The target was the 8-oxo-dGTP diphosphatase of an unclassified Candidatus Pelagibacter.

Target sequence: MRVGAVAVIFDREGRVLIALRPKEDRWMPAKWALIGGKLNDGESPIQAVIREVEEETTLKIKNPTEFYISKNGEVVYFFTRDYEGNVTLDFEHDDHAWVYPENLTNYDIVPGLIDVVNRAQEVSRMYA

Starting minibinder: MSFEEEFDEFWEQFNELKEKYKGLSFAEVFRILAELNKDRPNLLEYAIEFRKEILSQGGPQADGEEFQELIEVIDERIEELEKQQ

Here is the predicted structure of the unmutated complex.
């Protein structure tokens, strides 16, 4: 059963968008994460990822491509290079950064983020 | 004490245990947390809400073994507690 959706958003330079979780959060405080969240009732994963990205960043992503489903089948991962707008974070995030995938190790990121981004990068080259 | 206050204490215990047992995985820490709270009447509800909060705050972006193990252990405990009702 699907419960979450996550977006790997690339800009024109191939940088990925990450956002900083608030330092006062009790789960993974002050760690950098991809944009995403839970599905609402009746929502498909693609509907959820589009909604979550707009809610959290004000970006309107277009044509997100599903590229991976977590091992337990609960989380669906999408990538896109196609979006409108500029990042304006909601209250749930303290900061954002556009980061080249090879530089992600310079950030205090949540576990598993690099693997997901590397997979998205490999698949996205097939669609370039 | 309200549910919210008790749930906050449950979270505080989790984070204290993570600091005390830095070598243990999140899943192993959760097992200890659940055992410490085994006689609390609302443990089922704490486990359900804890699962939801992890998903909403950390996002479901990690496909790492440690996150998956944590969710599996929480689900095992929820199933056990539901059978006791």
């Amino acid at each position: 059963m699907r419960v979450g959706a996550v977006a790997v958003i690339f800009d024109r330079e191939g940088r990925v968008l990450i956002a900083l979780r608030p330092k006062e959060d009790r789960w993974m405080p002050a760690k950098w994460a991809l944009i995403g969240g839970k599905l609402n009732d009746g929502e498909s994963p693609i509907q959820a990822v589009i909604r979550e990205v707009e809610e959290e960043t004000t970006l309107k992503i277009k044509n997100p491509t599903e590229f991976y489903i977590s091992k337990n089948g609960e989380v669906v991962y999408f990538f896109t290079r196609d979006y409108e707008g500029n990042v304006t974070l909601d209250f749930e995030h303290d900061d954002h950064a556009w980061v080249y995938p090879e530089n992600l190790t310079n950030y205090d990121i949540v576990p598993g983020l690099i693997d997901v981004v590397n997979r998205a990068q490999e698949v996205s080259r097939m669609y370039a | 004490m309200s549910f919210e206050e008790e749930f906050d204490e449950f979270w505080e215990q989790f984070n204290e245990l993570k600091e005390k047992y830095k070598g243990l995985s999140f899943a192993e820490v959760f097992r200890i947390l659940a055992e410490l709270n085994k006689d609390r009447p609302n443990l089922l509800e704490y486990a359900i809400e804890f699962r939801k909060e992890i998903l909403s705050q950390g996002g479901p972006q990690a496909d790492g073994e440690e996150f998956q193990e944590l969710i599996e252990v929480i689900d095992e405990r929820i199933e056990e507690l539901e059978k006791q009702q």

None of these binders was made or tested, so every structure and binding effect is a prediction.

Compared with the starting design, our first incumbent, the mutant carrying Gly59 to Ala showed essentially no change in predicted affinity. The glycine, in binder helix 3, had no steady contact. Alanine made a backbone hydrogen bond to target Tyr77, while binder Gln68 lost touch with target Lys71, perhaps an even trade. The incumbent stayed.

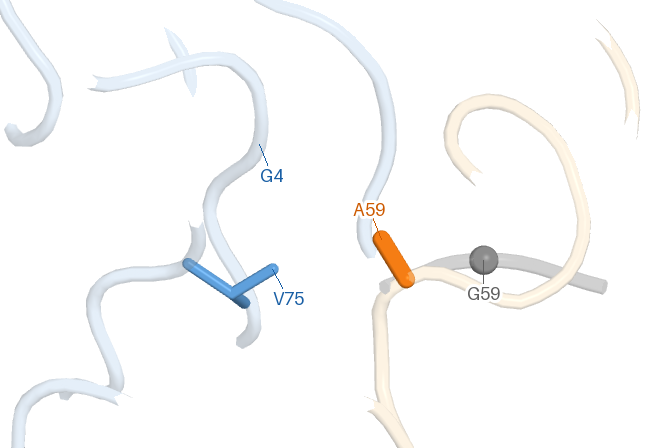
Gly59 to Ala near target Gly4 and Val75, with the old side chain gray, the new one orange and the target blue, as in all close-ups. Only one of the repeated predictions is pictured each time, with dashes for its possible hydrogen bonds; the text goes by what most predictions agree on, which may be fewer bonds.

Asp8 to Asn with Leu55 to Pro appeared to impair predicted binding, and both were dropped. Asp8, in helix 1, had formed a salt bridge with target Arg26, and Leu55, in helix 3, had rested against target Val3. The mutant could not be placed reliably, but losing the charge or distorting the helix with proline could have been responsible.

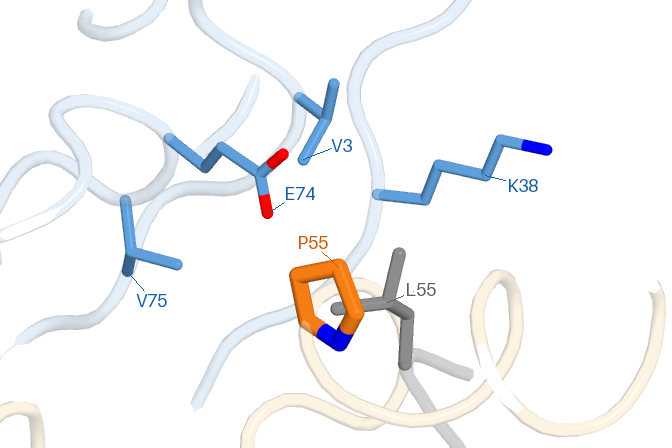
Leu55 to Pro, with target Val3, Lys38, Glu74 and Val75.

For the mutant with Arg51 to Val and Ile54 to Phe, both in helix 3, the modelled interface bound far worse, so the incumbent stood. Arg51 had paired with target Glu74, and Ile54 had leaned on target Trp27. No trustworthy complex emerged. Valine cannot make that salt bridge, and phenylalanine may have crowded the tryptophan.

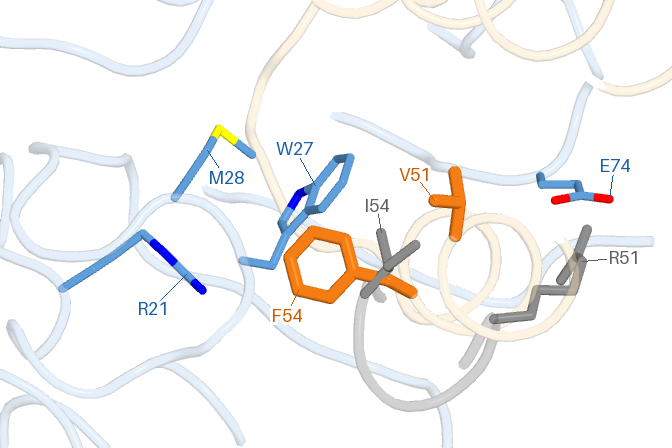
Ile54 to Phe and Arg51 to Val, with target Arg21, Trp27, Met28 and Glu74.

Next came Gly64 to Thr, and predicted affinity improved. In the loop after helix 3, glycine had offered no lasting contact, whereas threonine settled against target Pro111. That small nonpolar contact apparently outweighed losing the one between binder Gln68 and target Lys71. This mutant became the incumbent.

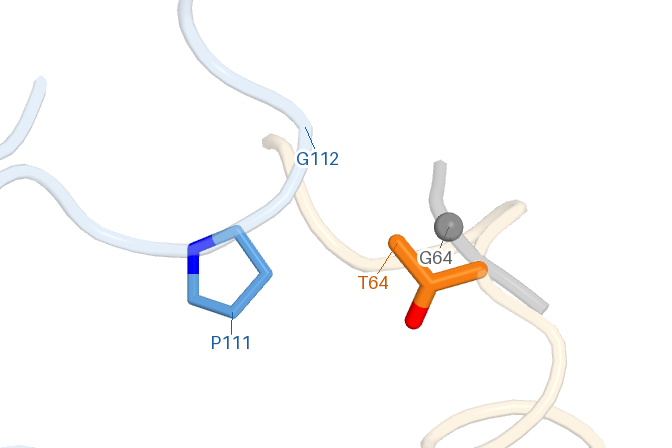
Gly64 to Thr beside target Pro111 and Gly112.

When Trp11 to Asp and Asp63 to Ala were introduced, the predicted complex was far weaker, and we kept neither. Trp11, in helix 1, had covered target Arg26 and Trp27. Asp63, in the loop, had touched target Ser70 and hydrogen-bonded to Tyr68 and the Lys71 backbone. The mutant's placement was uncertain, and either loss could have mattered.

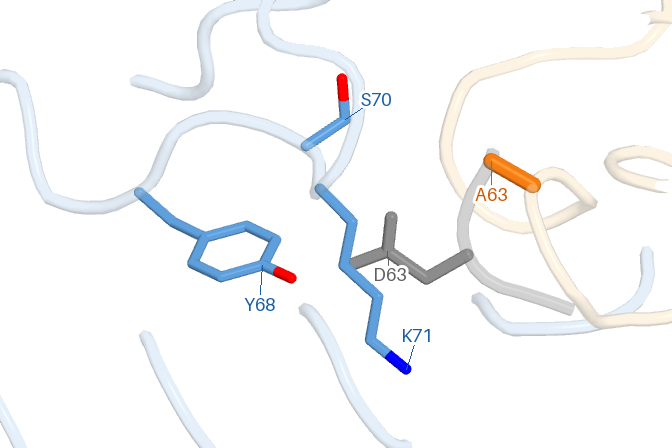
Asp63 to Ala, overlaid on the earlier design's pose, with target Tyr68, Ser70 and Lys71.

Against the incumbent, the mutant carrying Phe7 to Trp, Phe26 to Met and Ser56 to Asp showed a large loss of predicted affinity and was discarded. Trp7, in helix 1, reached target Arg26 more fully, and Asp56, in helix 3, added a hydrogen bond to the target's Lys38 backbone. But Met26, in helix 2, held target Trp27 while losing Met28, and binder Glu53 lost its salt bridge to Arg26. The gains apparently did not cover the costs.

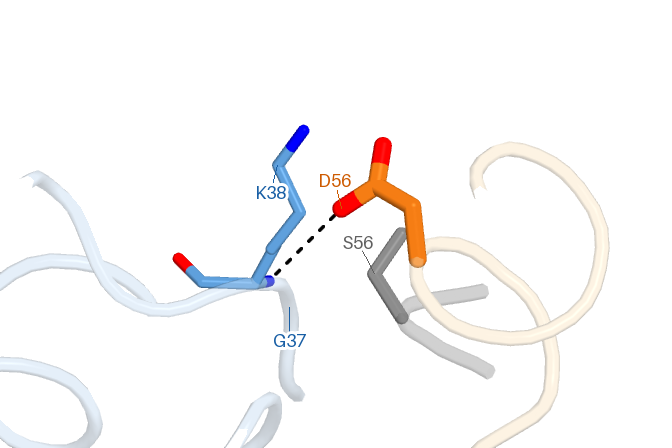
Ser56 to Asp, with target Gly37 and Lys38.

Ser56 to Ala, Gly59 to Ala and Pro60 to Val, all in helix 3, appeared to improve predicted binding and gave us a new incumbent. Ala56 stayed against target Lys38. Ala59 added target Val75 and kept the Tyr77 backbone bond that glycine had by then acquired. Val60 retained target Leu34, Val110 and Leu113, exchanging Gly112 for Val6. Binder Gln61 also engaged target Trp27, Met28 and Val110, though some other contacts, including Glu53's salt bridge, lapsed. A better hydrophobic fit seemed likely, with no single mutation earning the credit.

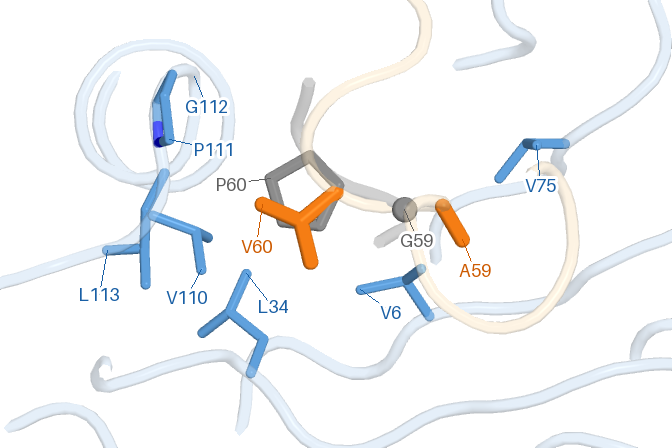
Pro60 to Val and Gly59 to Ala, with target residues including Val6, Leu34, Val75, Val110 and Leu113.

With Phe26 to Val, Arg51 to Met and Glu53 to Leu, the modelled interface bound far worse, and the mutant was set aside. It had no dependable docked position. Glu53, in helix 3, had only grazed target Lys38, so the likelier costs were removing Phe26's ring from target Trp27 and Met28 and Arg51's charge from target Glu74.

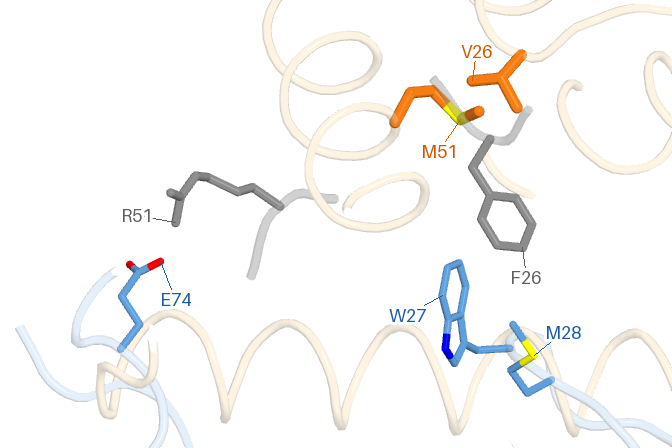
Phe26 to Val and Arg51 to Met, overlaid on the earlier design's pose, with target Trp27, Met28 and Glu74.

We then had Arg51 to Tyr with Thr64 to Asp. Predicted affinity worsened sharply, and the incumbent remained. The binding geometry was again unresolved. Tyrosine could not replace the charge facing target Glu74, and aspartate was probably a poor partner for the nonpolar ring of target Pro111.

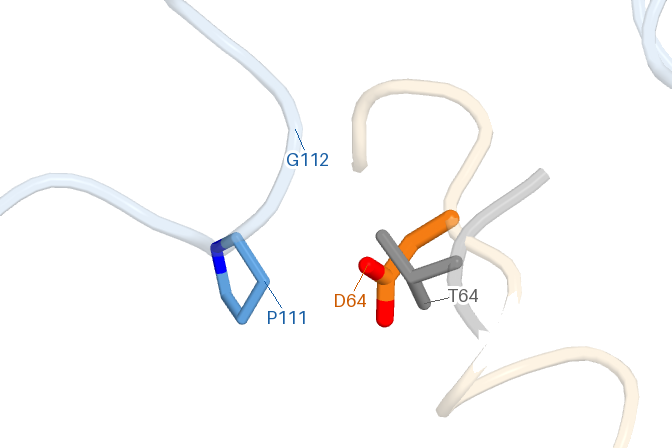
Thr64 to Asp, with target Pro111 and Gly112.

When Leu55 to Asn and Phe67 to Ile went in, the predicted complex was much weaker, so neither was retained. Asn55 traded target Val3 for a hydrogen bond to Glu74, while Ile67, in helix 4, still touched target Trp27. The whole binder shifted, gaining some contacts but pulling its Ala59 off target Val75 and Tyr77 and its Val60 off Leu34. That loosening of helix 3 may explain the loss.

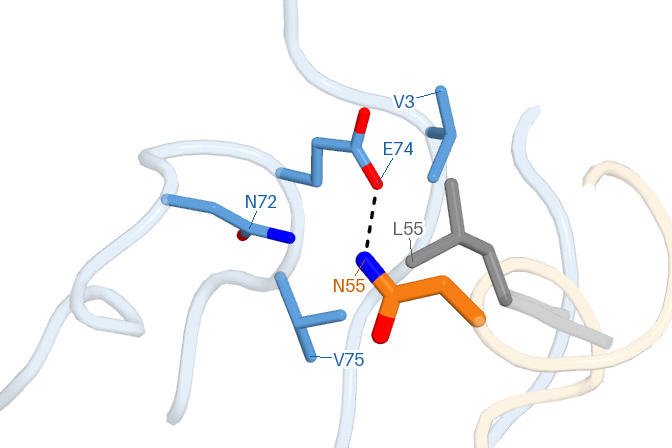
Leu55 to Asn, with target Val3, Asn72, Glu74 and Val75.

Relative to the incumbent, the mutant carrying only Asp63 to Asn showed a steep fall in predicted affinity and was rejected. Asparagine still touched target Tyr68, but lost both hydrogen bonds and the contacts with Ser70 and Lys71. Gains elsewhere did not compensate. Since the two side chains are nearly the same size, this site probably needed the carboxylate, whose oxygens both accept hydrogen bonds.

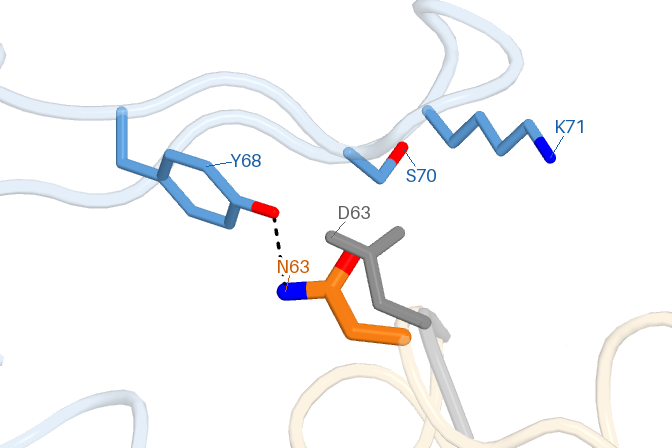
Asp63 to Asn, with target Tyr68, Ser70 and Lys71.

Phe14 to Ile, Ala59 to Gln and Gln68 to Arg appeared to impair predicted binding severely, and went no further. Ile14, in helix 1, lost a faint contact with target Trp27. Gln59 left target Val75 for Val6 and Gly36, hydrogen-bonding to the latter's backbone, while binder Val60 lost Val6. Arg68, in helix 4, put a positive charge beside target Lys71. Crowding and repulsion were both plausible.

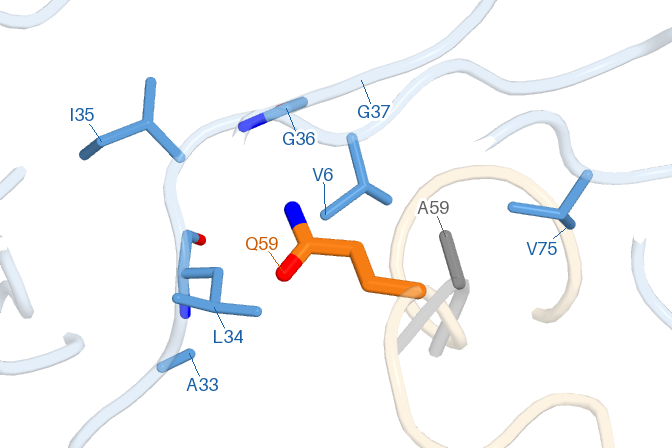
Ala59 to Gln, with target residues including Val6, Gly36 and Val75.

For Gln57 to Met, Ala59 to Lys and Leu70 to Thr, the modelled interface bound far worse, leaving the incumbent in place. Gln57, in helix 3, had hydrogen-bonded to target Arg21 and, like Leu70 in helix 4, had lain against target Trp27. Without a credible complex, we could only suspect disrupted packing there, or too little room for lysine beside target Val75.

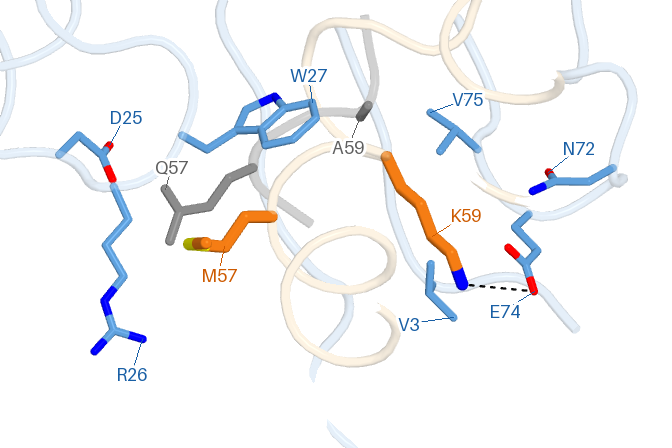
Ala59 to Lys and Gln57 to Met, with target residues including Trp27 and Val75.

Then came Lys52 to Thr with Gln57 to Lys. Predicted affinity rose, and the pair entered the incumbent. Position 52, in helix 3, had lacked a steady partner, but threonine met target Lys38. Lys57 gave up the hydrogen bond to target Arg21, kept Trp27 and formed a salt bridge with Asp25, while binder Glu53 regained target Arg26. These pairings may have outweighed the lysine's closeness to the positive Arg21 and Arg26.

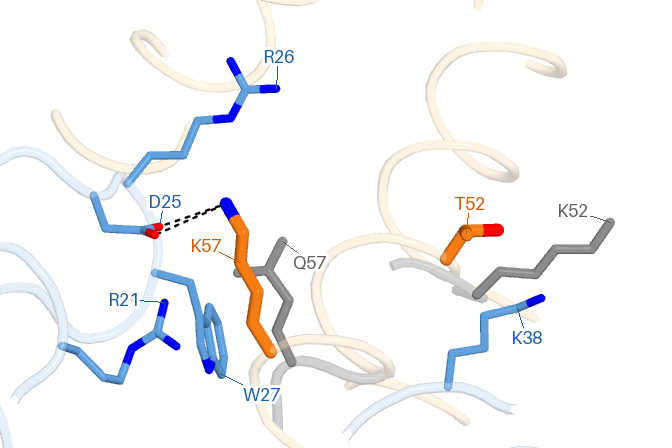
Gln57 to Lys and Lys52 to Thr, with target Arg21, Asp25, Arg26, Trp27 and Lys38.

When Phe14 to Trp, Glu53 to Ile and Val60 to Thr were introduced, the predicted complex was weaker, and they were not kept. Trp14 made fuller contact with target Trp27, but Ile53 forfeited the Arg26 salt bridge. Thr60 hydrogen-bonded to the target's Leu34 backbone yet lost Val6, suggesting that a hydroxyl suited this greasy pocket less well. Binder Leu55 also left target Val3.

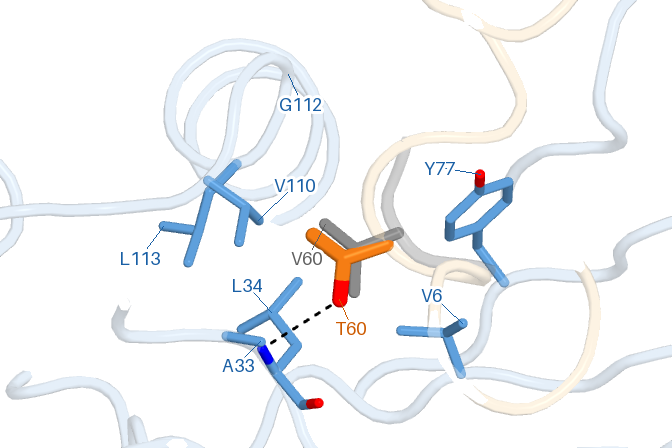
Val60 to Thr, with target residues including Val6, Leu34, Val110 and Leu113.

Compared with the incumbent, the mutant carrying Phe7 to Tyr and Phe10 to Leu, both in helix 1, showed a gain in predicted affinity and took its place. Position 7 only brushed target Arg26, before and after, and position 10 had no steady partner either way. The contacts did not explain this one.

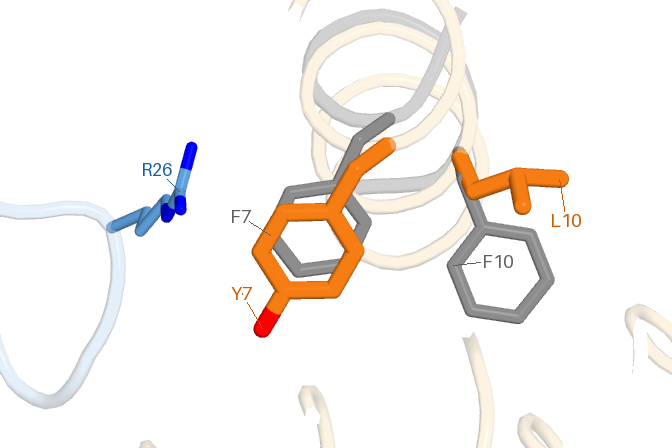
Phe7 to Tyr and Phe10 to Leu, with target Arg26.

Gln61 to Asn, in helix 3, appeared to damage predicted binding badly, so glutamine stayed. It had hydrogen-bonded to target Trp27 and nestled among Met28, Val110 and Pro111. Asparagine, one carbon shorter, instead touched target Gly112 and Val116, and binder Val60 lost target Val6. Reach seemed to matter, since the amide group was unchanged.

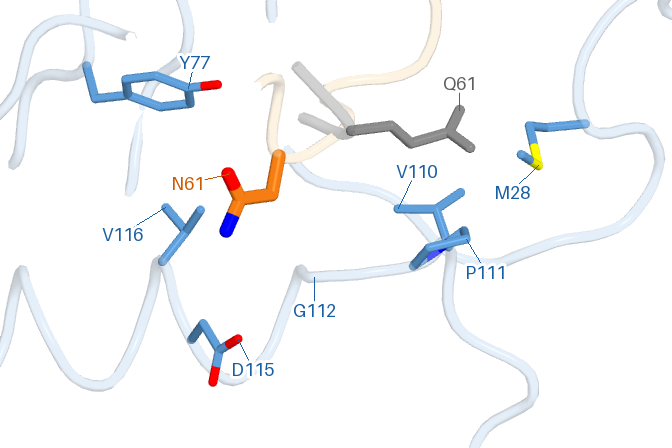
Gln61 to Asn, with target residues including Met28, Val110, Pro111, Gly112 and Val116.

For the mutant with Lys57 to Gln and Val60 to Ile, the modelled interface bound much worse, and the incumbent held. Gln57 recovered the hydrogen bond to target Arg21 but surrendered the Asp25 salt bridge. Ile60 touched the same residues as valine, though binder Gln61 lost target Val110. The missing charge, the extra bulk or both could have been at fault.

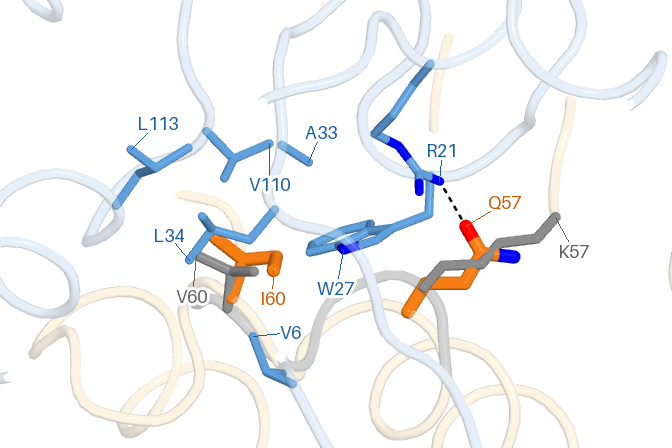
Val60 to Ile and Lys57 to Gln, with target residues including Val6, Arg21, Trp27, Leu34 and Val110.

With Ala59 to Gly and Gln61 to Glu, predicted affinity dropped sharply, and neither was adopted. Gly59 kept the backbone bond to target Tyr77 but lost Val75. Glu61 kept the hydrogen bond to target Trp27 and gained a salt bridge with Arg21. Burying a charge among nonpolar residues may have cost more than that bridge returned, although glycine could also have loosened the helix.

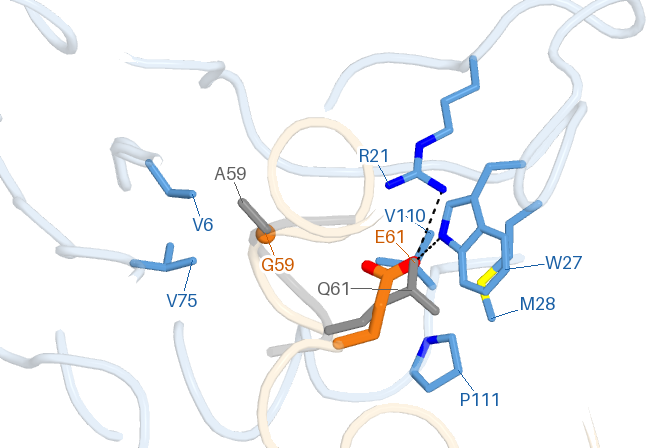
Gln61 to Glu and Ala59 to Gly, with target residues including Arg21, Trp27, Met28 and Val75.

The best design overall therefore carried Tyr7, Leu10, Thr52, Ala56, Lys57, Ala59, Val60 and Thr64. It was predicted to bind far better than the start, with a confidently modelled interface.

Final sequence: MSFEEEYDELWEQFNELKEKYKGLSFAEVFRILAELNKDRPNLLEYAIEFRTEILAKGAVQADTEEFQELIEVIDERIEELEKQQ

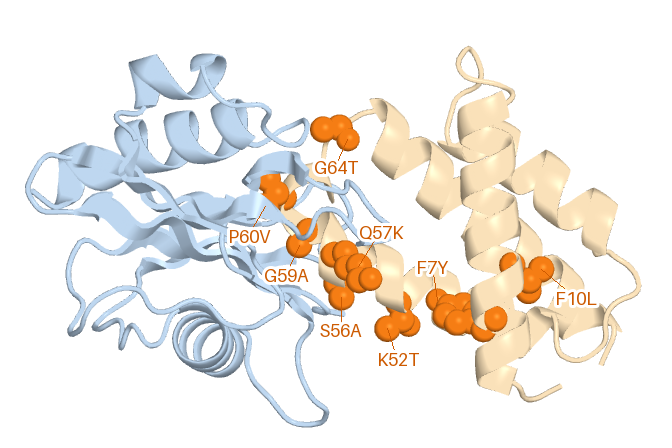
The final complex, with the target pale blue, the binder pale orange and the changed side chains as orange spheres.

So what did this target want? The predictions favored surrounding its Trp27 with the binder's hydrophobic Trp11, Phe26, Ile54, Phe67 and Leu70. Along binder helix 3, they favored leucine at 55 against target Val3, small residues at 52 and 56 beside Lys38, alanine at 59 against Val75, and valine at 60 among Val6, Leu34, Val110 and Leu113. Binder Arg51 paired with target Glu74, Lys57 with Asp25, and Asp8 and Glu53 with Arg26.

The clearest preferences, from single mutations, were glutamine at 61 to reach target Trp27, aspartate at 63 for Tyr68 and Lys71, and threonine at 64 against Pro111. The predictions argued against asparagine at 61 or 63 and, less certainly because those mutations came in groups, against removing Arg51's charge, putting long side chains at 59, or trading nonpolar packing for an extra polar bond.